Student: The target is holo-[acyl-carrier-protein] synthase from an alphaproteobacterium, and the binder is a nanobody. Here are the two starting sequences, though the target's may be only one domain. What does the enzyme do, and where does the nanobody sit?
Target: MIIGIGTDICEINRIQPGEGFANKILSESEQEVLKAKKNKQVYLAKRFAAKEAISKAFGCGIGSKLSFKDISILNNEAGAPYVEISETAKSKLVDFSSIHISISDEKNYAIAYVIVEKI
Starting nanobody: QVQLVESGGGLVQAGGSLRLSCAASGFVDGINTMAWYRQAPGKEREWVAAITVRTGEPRYADSVKGRFTISRDNAKNTVYLQMNSLKPEDTAVYYCNVLQQVSPNTHRLYWGQGTQVTVSA

The two are predicted to dock like this:
Amino acid sequence: MIIGIGTDICEINRIQPGEGFANKILSESEQEVLKAKKNKQVYLAKRFAAKEAISKAFGCGIGSKLSFKDISILNNEAGAPYVEISETAKSKLVDFSSIHISISDEKNYAIAYVIVEKI
Amino acid sequence: QVQLVESGGGLVQAGGSLRLSCAASGFVDGINTMAWYRQAPGKEREWVAAITVRTGEPRYADSVKGRFTISRDNAKNTVYLQMNSLKPEDTAVYYCNVLQQVSPNTHRLYWGQGTQVTVSA
Repeated sequence: MIIGIGTDICEINRIQPGEGFANKILSESEQEVLKAKKNKQVYLAKRFAAKEAISKAFGCGIGSKLSFKDISILNNEAGAPYVEISETAKSKLVDFSSIHISISDEKNYAIAYVIVEKI
Repeated sequence: QVQLVESGGGLVQAGGSLRLSCAASGFVDGINTMAWYRQAPGKEREWVAAITVRTGEPRYADSVKGRFTISRDNAKNTVYLQMNSLKPEDTAVYYCNVLQQVSPNTHRLYWGQGTQVTVSA
């Protein structure tokens, strides 16, 4: 059963590429990845949109139950994005069975689409 | 899909030790972190410890740091929780947990059945 859906669209040019914003929305592991990125705005925009969409799909928004740093979106060896949720956030979130996520970008925008299910 | 089986729980006196195991079987690809949680009667489930599979890097909740050690046997897909200096407040059902990437778009949350740990005064 689908228990939540979230989407978020983010204008890439609106993203502040400085360390302040990156430290606010990225986990430690994601900040290490960011150091090697040529286009930091695109990376940040995709993570921002994805984390907002995840929080909407859980029905809580970004806040005390689920912060930006509670979510890490990294890449496996095949290059596919994978999601980590912090251990403390998993204990606070509504019960769920699966997270479905798709992230896409164009010249000016990043978008994420998330479905949360409970079986 | 992955299956998680915890073992090693039991009754122990305060100050004692137990070693919990979580064996992962079936399809184990797409697991980046294995974690232990616990739930005492009438309380919310709380995180205890986690280990990053690829690097072996451990993490601990403050309440258990210095007393508990998480480790992994790379060859067996098994995670261990060594619990030393046990206290009555450590009494709980202990659960193993993963969030597995089962396809590029889908991550599934798995819990084991749990193993009871009881620490007597």

Tutor: The enzyme attaches the phosphopantetheine arm to acyl carrier protein. The modelled site combines two strand segments, target P81 to I85 and S97 to I101, with the loop residues D95 and F96 and a helical stretch holding E87, T88, K90 and S91. It offers greasy and aromatic surface (Y82, I85, F96, I99), acidic groups (E84, E87) and one basic group (K90).

Student: How does the starting nanobody use that surface?

Tutor: Mostly through CDR3. The backbones of binder N105, H107 and L109 hydrogen-bond to the backbones of target I101, I99 and S97. Framework residues Y37 and W47, with A50 and R59 of CDR2, gather around target E87. Binder numbers simply count along the chain. Everything here, structures and outcomes alike, is computed; no experiment has tested whether any of these designs binds.

Student: Start with CDR1. What does N32L do to the starting design?

Tutor: It is predicted to weaken binding by a large margin, so the starting design remains the reference. In that reference, binder N32 rests against target Y82 and E84 and hydrogen-bonds to E84. The mutant has no reliably modelled placement, so L32's contacts can't be read. Leucine cannot replace the hydrogen bond to E84, which may be part of the cost.

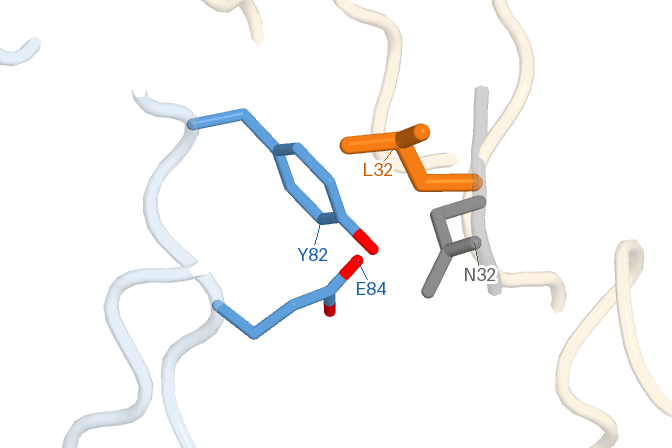
Close-up of N32L laid onto the earlier design's pose, with the old side chain gray, the new one orange, and target residues Y82 and E84 blue. Only one of the repeated predictions is pictured each time, with dashes for its possible hydrogen bonds; the text counts only contacts that most of the models share.

Student: Next is R108S, in CDR3. What happens when a long, charged side chain becomes a short, polar one?

Tutor: The mutant is superior by the score and becomes the reference. Binder R108 lies against target S98, whereas S108 hydrogen-bonds to it. A small polar side chain probably suits this small polar neighbor better. Elsewhere, binder T33 gains a hydrogen bond to target E84 and A35 now touches E87, while R59 loses its salt bridge with E87. The gain therefore can't be pinned on the serine contact alone.

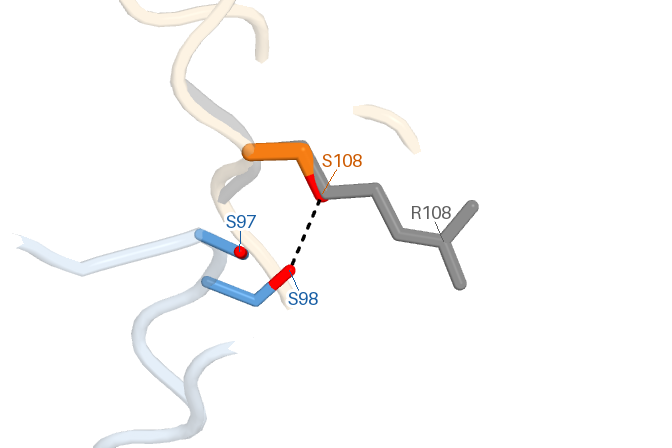
Close-up of R108S, with the old side chain gray, the new one orange, and target residues S97 and S98 blue.

Student: On that new reference, what about N105H, also in CDR3?

Tutor: The score hardly moves, and the reference stays. Position 105 keeps its backbone-to-backbone hydrogen bond with target I101, which does not depend on the side chain. H105 adds packing against target I101 and S102, but binder N32 loses its packing on E84. The larger side chain finds more surface, yet the prediction shows no net benefit.

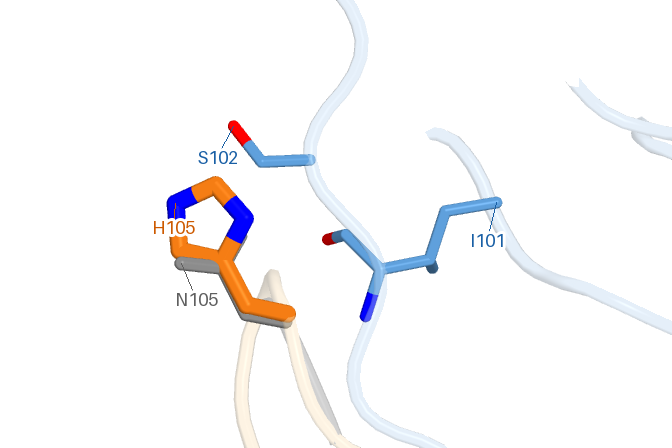
Close-up of N105H, with the old side chain gray, the new one orange, and target residues I101 and S102 blue.

Student: Now N32L again, this time with S108 in place. Does the new background change the answer?

Tutor: No, it is still computed to be strongly unfavorable, and the reference is kept. N32 again starts with packing on target Y82 and E84 plus a hydrogen bond to E84. Once more the mutant lacks a dependable modelled pose. The same inference holds: leucine gives up a polar link to an acidic residue. R108S alone does not make the mutation acceptable.

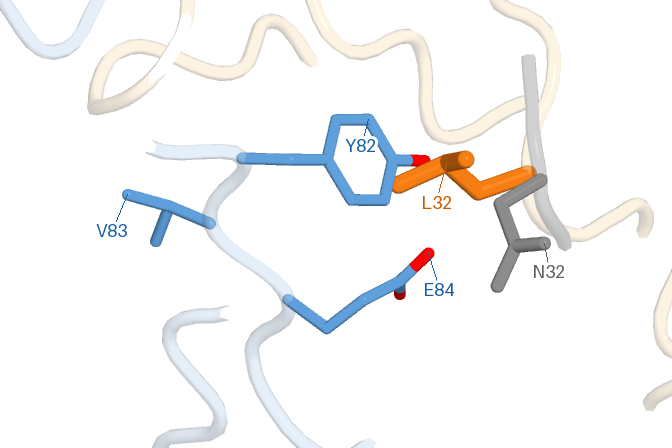
Close-up of N32L laid onto the earlier design's pose, with the old side chain gray, the new one orange, and target residues Y82, V83 and E84 blue.

Student: What does H107N do, in the middle of CDR3?

Tutor: By the score it is inferior, and it is not carried forward. The puzzle is that N107 keeps all of H107's listed contacts: packing on target Y82 and V83, a side-chain hydrogen bond to the backbone of V83, and the backbone pairing with I99. The changes lie elsewhere. Binder N32 loses its contacts with E84 and A35 leaves E87, while R59 regains its salt bridge with E87 and N105's side chain bonds to the backbone of I101. These mixed shifts don't settle why the mutant does worse.

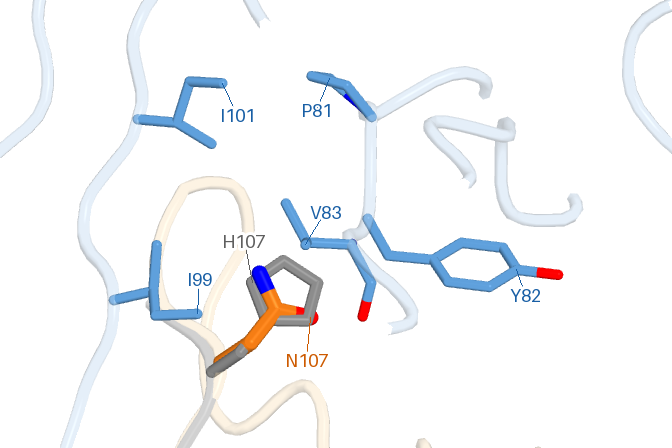
Close-up of H107N, with the old side chain gray, the new one orange, and target residues P81, Y82, V83, I99 and I101 blue.

Student: And Q101M, nearer the start of CDR3? The two side chains are similar in length.

Tutor: The mutant is predicted to weaken binding greatly, so Q101 stays in the reference. Its side chain hydrogen-bonds to target N76 and to the backbone of P81, and it packs on Y82. No trustworthy pose is available for M101. Methionine has similar reach but cannot supply those hydrogen bonds, so lost polarity is a reasonable explanation.

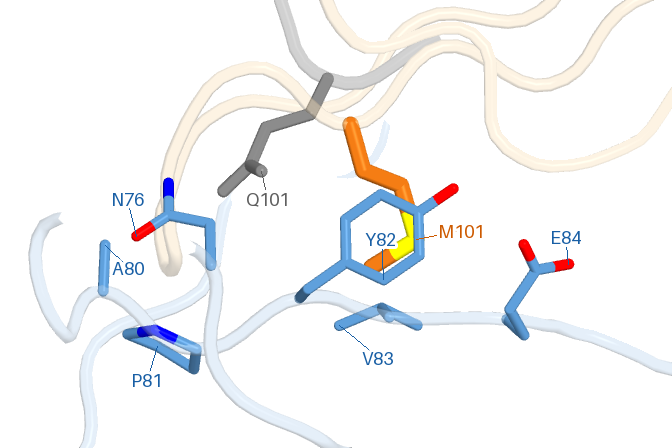
Close-up of Q101M laid onto the earlier design's pose, with the old side chain gray, the new one orange, and target residues N76, A80, P81, Y82, V83 and E84 blue.

Student: What if L99, another CDR3 residue, is cut back to glycine in L99G?

Tutor: That is computed to be highly unfavorable, and the reference is unchanged. L99 makes only light contact with target V83, I85, K90 and F96, so the size of the drop is notable. The mutant's interface is not modelled with confidence. Glycine has no side chain to cover this largely greasy patch, which may explain part of the loss.

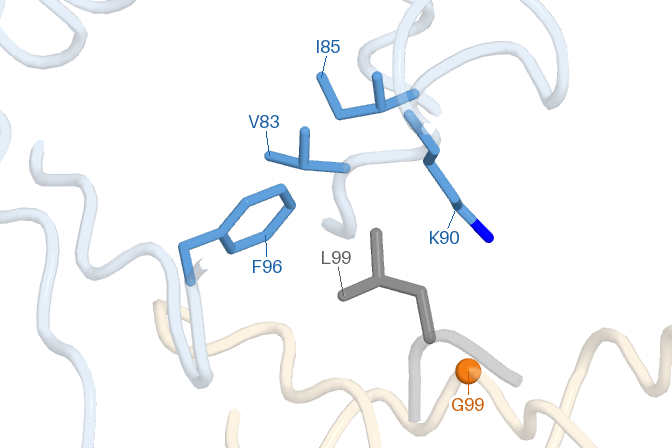
Close-up of L99G, with the old side chain gray, the new one orange, and target residues V83, I85, K90 and F96 blue.

Student: Toward the end of CDR3, how does L109R fare?

Tutor: Far inferior by the score, so it is dropped. Binder L109 packs on target F96, and its backbone pairs with that of S97. The model gives no clear placement for R109. Putting a positive charge where a greasy side chain meets an aromatic ring is a likely source of trouble.

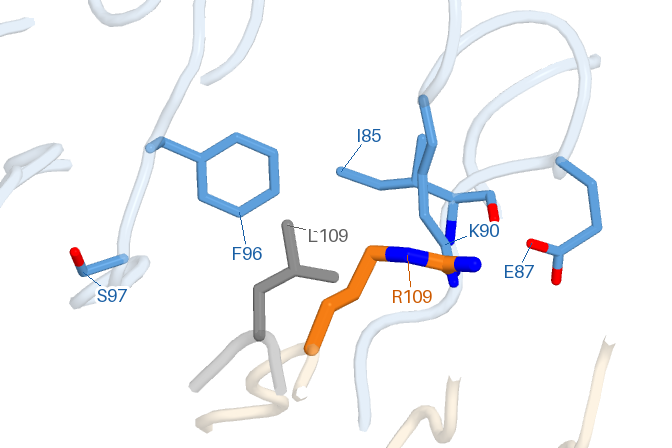
Close-up of L109R laid onto the earlier design's pose, with the old side chain gray, the new one orange, and target residues I85, E87, K90, F96 and S97 blue.

Student: Back at position 99, what does L99W do with a much larger side chain?

Tutor: It is predicted to strengthen binding, and this mutant becomes the reference, carrying R108S with it. L99 only grazed the target. W99 packs on target I85, K90, F96 and I99, and its side chain hydrogen-bonds to the backbone of V83. A large aromatic group probably covers this patch better than leucine. There are trade-offs: binder R59 regains its salt bridge with E87, but N32 loses its packing and hydrogen bond to E84, and A35 no longer touches E87.

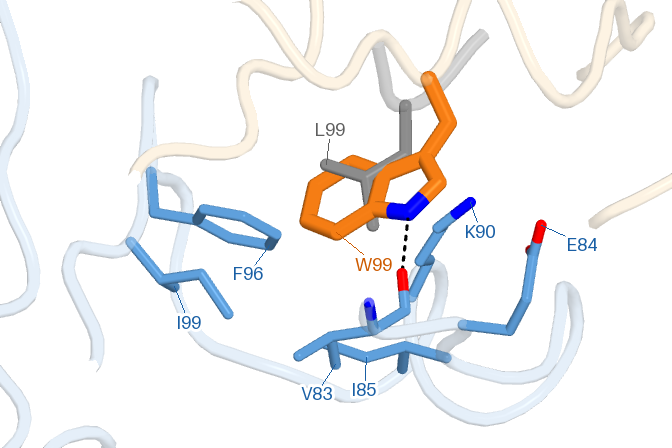
Close-up of L99W, with the old side chain gray, the new one orange, and target residues V83, E84, I85, K90, F96 and I99 blue.

Student: With W99 in place, what about S108Q, which is still polar but longer?

Tutor: The mutation is computed to be unfavorable, and S108 is retained. In the current reference, S108 lightly touches target S97 and S98; Q108 packs more fully on S98. More contact does not bring a better score here. Like the original arginine, glutamine may simply be too long for this spot.

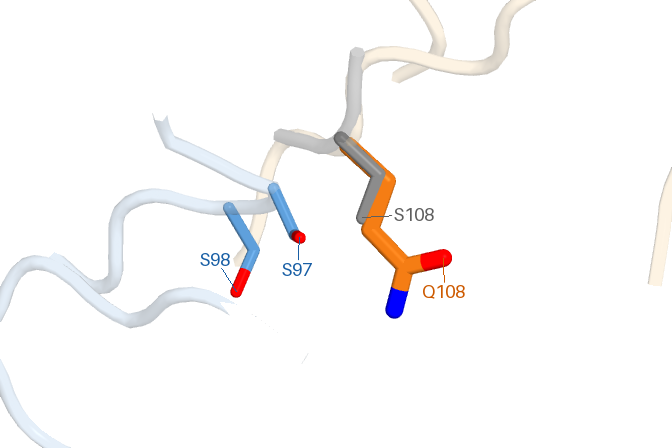
Close-up of S108Q, with the old side chain gray, the new one orange, and target residues S97 and S98 blue.

Student: Moving to CDR2, does R54M matter?

Tutor: Barely: the score is about level, and the reference stands. R54 only brushes target Y82, and M54 has no lasting contact with the target. Since so little was there to lose, a neutral result is unsurprising.

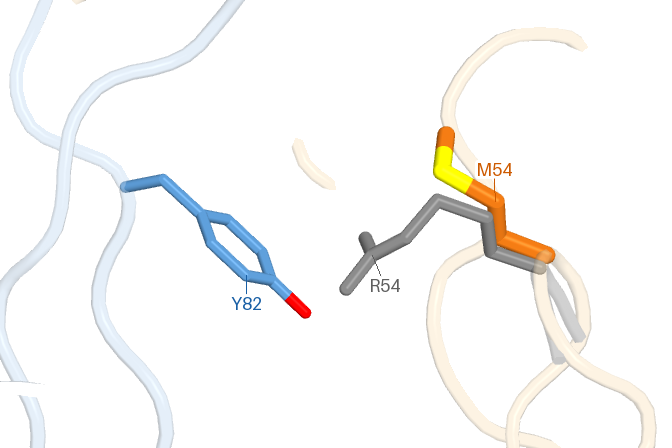
Close-up of R54M, with the old side chain gray, the new one orange, and target residue Y82 blue.

Student: Could an aromatic side chain work at 101, as in Q101Y?

Tutor: Not according to the prediction, which has it weakening binding; Q101 remains. Y101 still packs on target Y82, but the side-chain hydrogen bonds to N76 and the backbone of P81 are gone. Binder Y37 gains packing on E87, without rescuing the score. Keeping the contact with Y82 while losing the polar links seems a poor exchange.

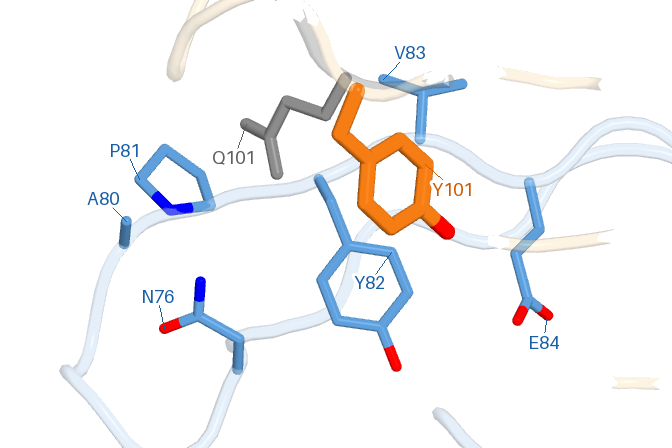
Close-up of Q101Y, with the old side chain gray, the new one orange, and target residues N76, A80, P81, Y82, V83 and E84 blue.

Student: What about L109H, a gentler change at 109 than arginine?

Tutor: This mutant is also inferior by the score, so L109 stays. H109 keeps the packing on target K90 and F96 and the backbone pairing with S97. Nearby, however, binder Y37 loses its contact with S91 and W99 its packing on I85. A more polar side chain may suit this greasy contact less well, although the direct contacts alone don't show it.

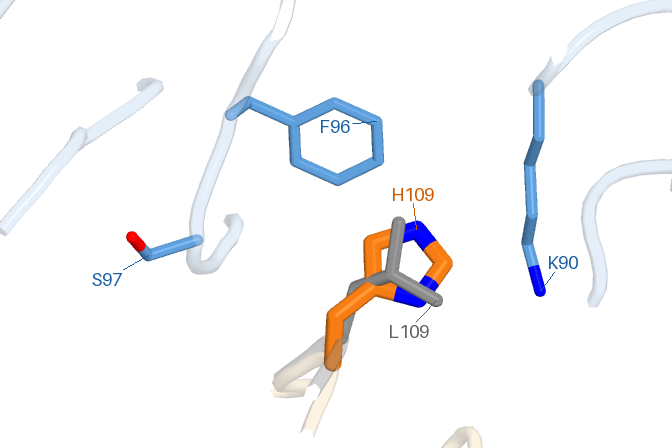
Close-up of L109H, with the old side chain gray, the new one orange, and target residues K90, F96 and S97 blue.

Student: And R54S, a small polar choice in CDR2?

Tutor: No real change is predicted, and the reference is untouched. R54's faint contact with target Y82 disappears, and S54 makes no stable one in its place. The side chain here seems to contribute little to the interface.

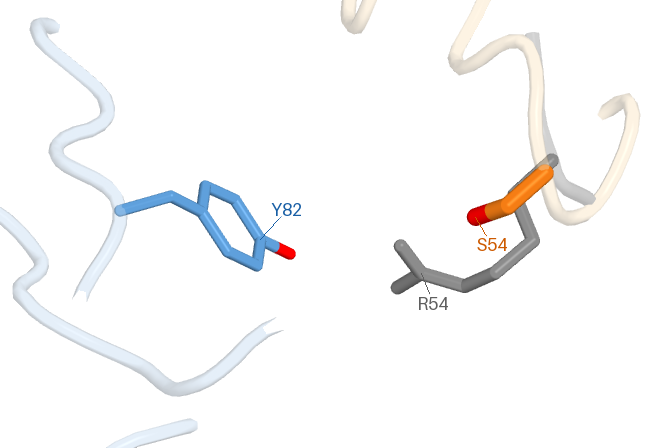
Close-up of R54S, with the old side chain gray, the new one orange, and target residue Y82 blue.

Student: R59L, also in CDR2, removes a charge. Is that costly?

Tutor: Apparently not: the score is roughly equal, though the mutation is not adopted. R59 forms a salt bridge with target E87, and L59 has no steady contact. Binder W47 also loses its packing on T88, and L109 its packing on K90. The contacts suggest a penalty that the score does not show, so this salt bridge may add little overall.

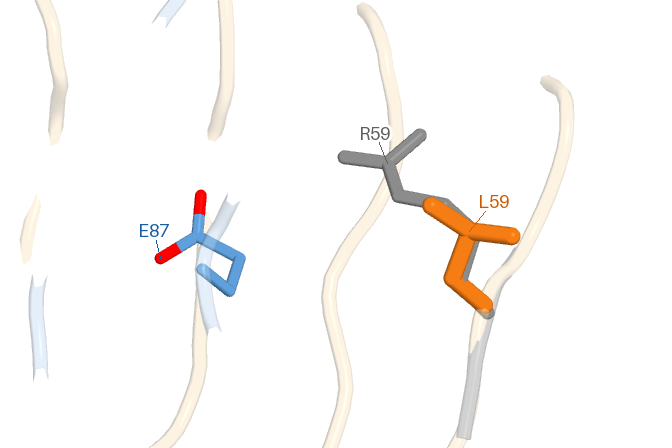
Close-up of R59L, with the old side chain gray, the new one orange, and target residue E87 blue.

Student: What happens with H107V, which puts a greasy side chain in mid-CDR3?

Tutor: It comes out even, so H107 remains in the reference. V107 keeps its packing on target Y82 and its backbone pairing with I99, and adds packing on I99. It loses the packing on V83 and the side-chain hydrogen bond to V83's backbone. Binder W99 gains contact with E84 while L109 loses K90. Gains and losses may roughly cancel.

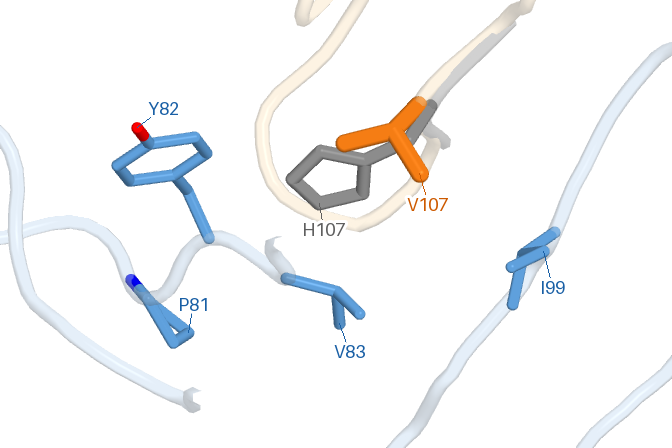
Close-up of H107V, with the old side chain gray, the new one orange, and target residues P81, Y82, V83 and I99 blue.

Student: Now N32L once more, on the reference with W99 and S108. Does it behave as before?

Tutor: This time it is computed to be favorable, and the mutant becomes the reference. With W99 present, N32 packs only on target Y82 and has no hydrogen bond to E84 left to lose. L32 packs on both Y82 and E84. Leucine's greasy bulk probably suits Y82 once that polar link is gone. Binder Q101 loses its hydrogen bond to N76, yet the score still improves. L99W is the only difference from the background of the previous N32L attempt, so the effect of this mutation depends on it.

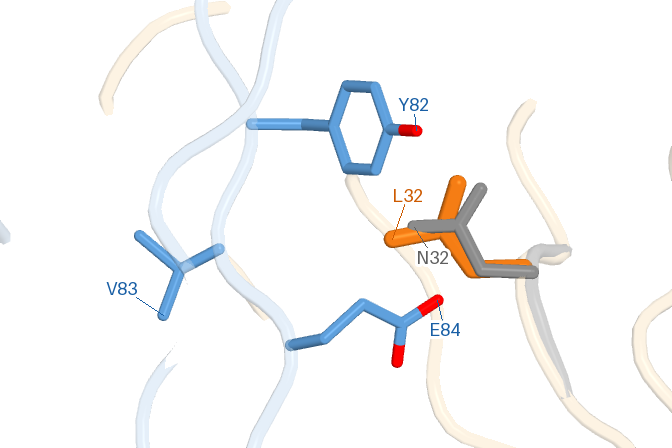
Close-up of N32L, with the old side chain gray, the new one orange, and target residues Y82, V83 and E84 blue.

Student: Which design is the overall best, and how does it compare with the start?

Tutor: The best is this last mutant, N32L/L99W/R108S. It is far superior to the starting design by the score, and its interface is modelled with confidence.
Final nanobody: QVQLVESGGGLVQAGGSLRLSCAASGFVDGILTMAWYRQAPGKEREWVAAITVRTGEPRYADSVKGRFTISRDNAKNTVYLQMNSLKPEDTAVYYCNVWQQVSPNTHSLYWGQGTQVTVSA

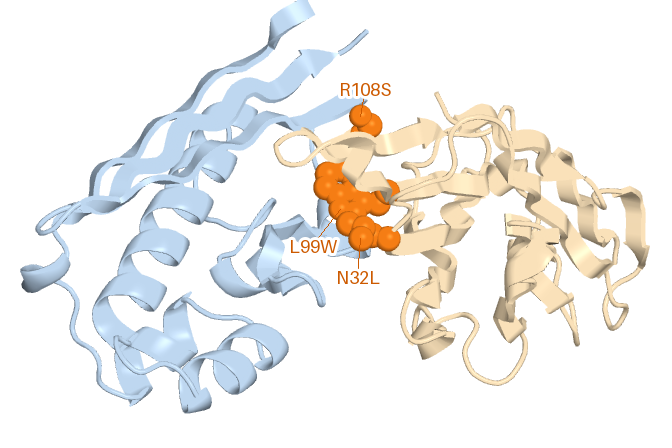
The whole final complex, with the target pale blue, the binder pale orange, and the side chains that differ from the start shown as orange spheres.

Student: So what does this target want from a binder?

Tutor: The predictions favor a CDR3 that lies along the target's strands, with the backbones of N105, H107 and L109 pairing with I101, I99 and S97. At 99, they favor a large aromatic side chain over the patch formed by I85, K90, F96 and I99; glycine is heavily penalized. At 109, leucine is preferred beside F96: histidine is worse and arginine much worse.

At 101, glutamine is favored. Its hydrogen bond to the backbone of P81 persists in the final design, while the one to N76 does not, so the P81 link looks like the more important one. At 108, small and polar is best, as both arginine and glutamine score below serine.

Position 32 depends on its surroundings: asparagine is preferred while it bonds to E84, and leucine once W99 is present. Position 107 tolerates valine but not asparagine, for reasons the contacts leave open. Histidine at 105 brings no gain.

Around E87, the final model keeps Y37, W47, A50 and R59 in contact, but only R59 was changed, and losing its salt bridge cost little. Position 54 looks free to vary. The main things to avoid are a charge against F96, an empty space at 99, and the loss of glutamine's polar reach at 101.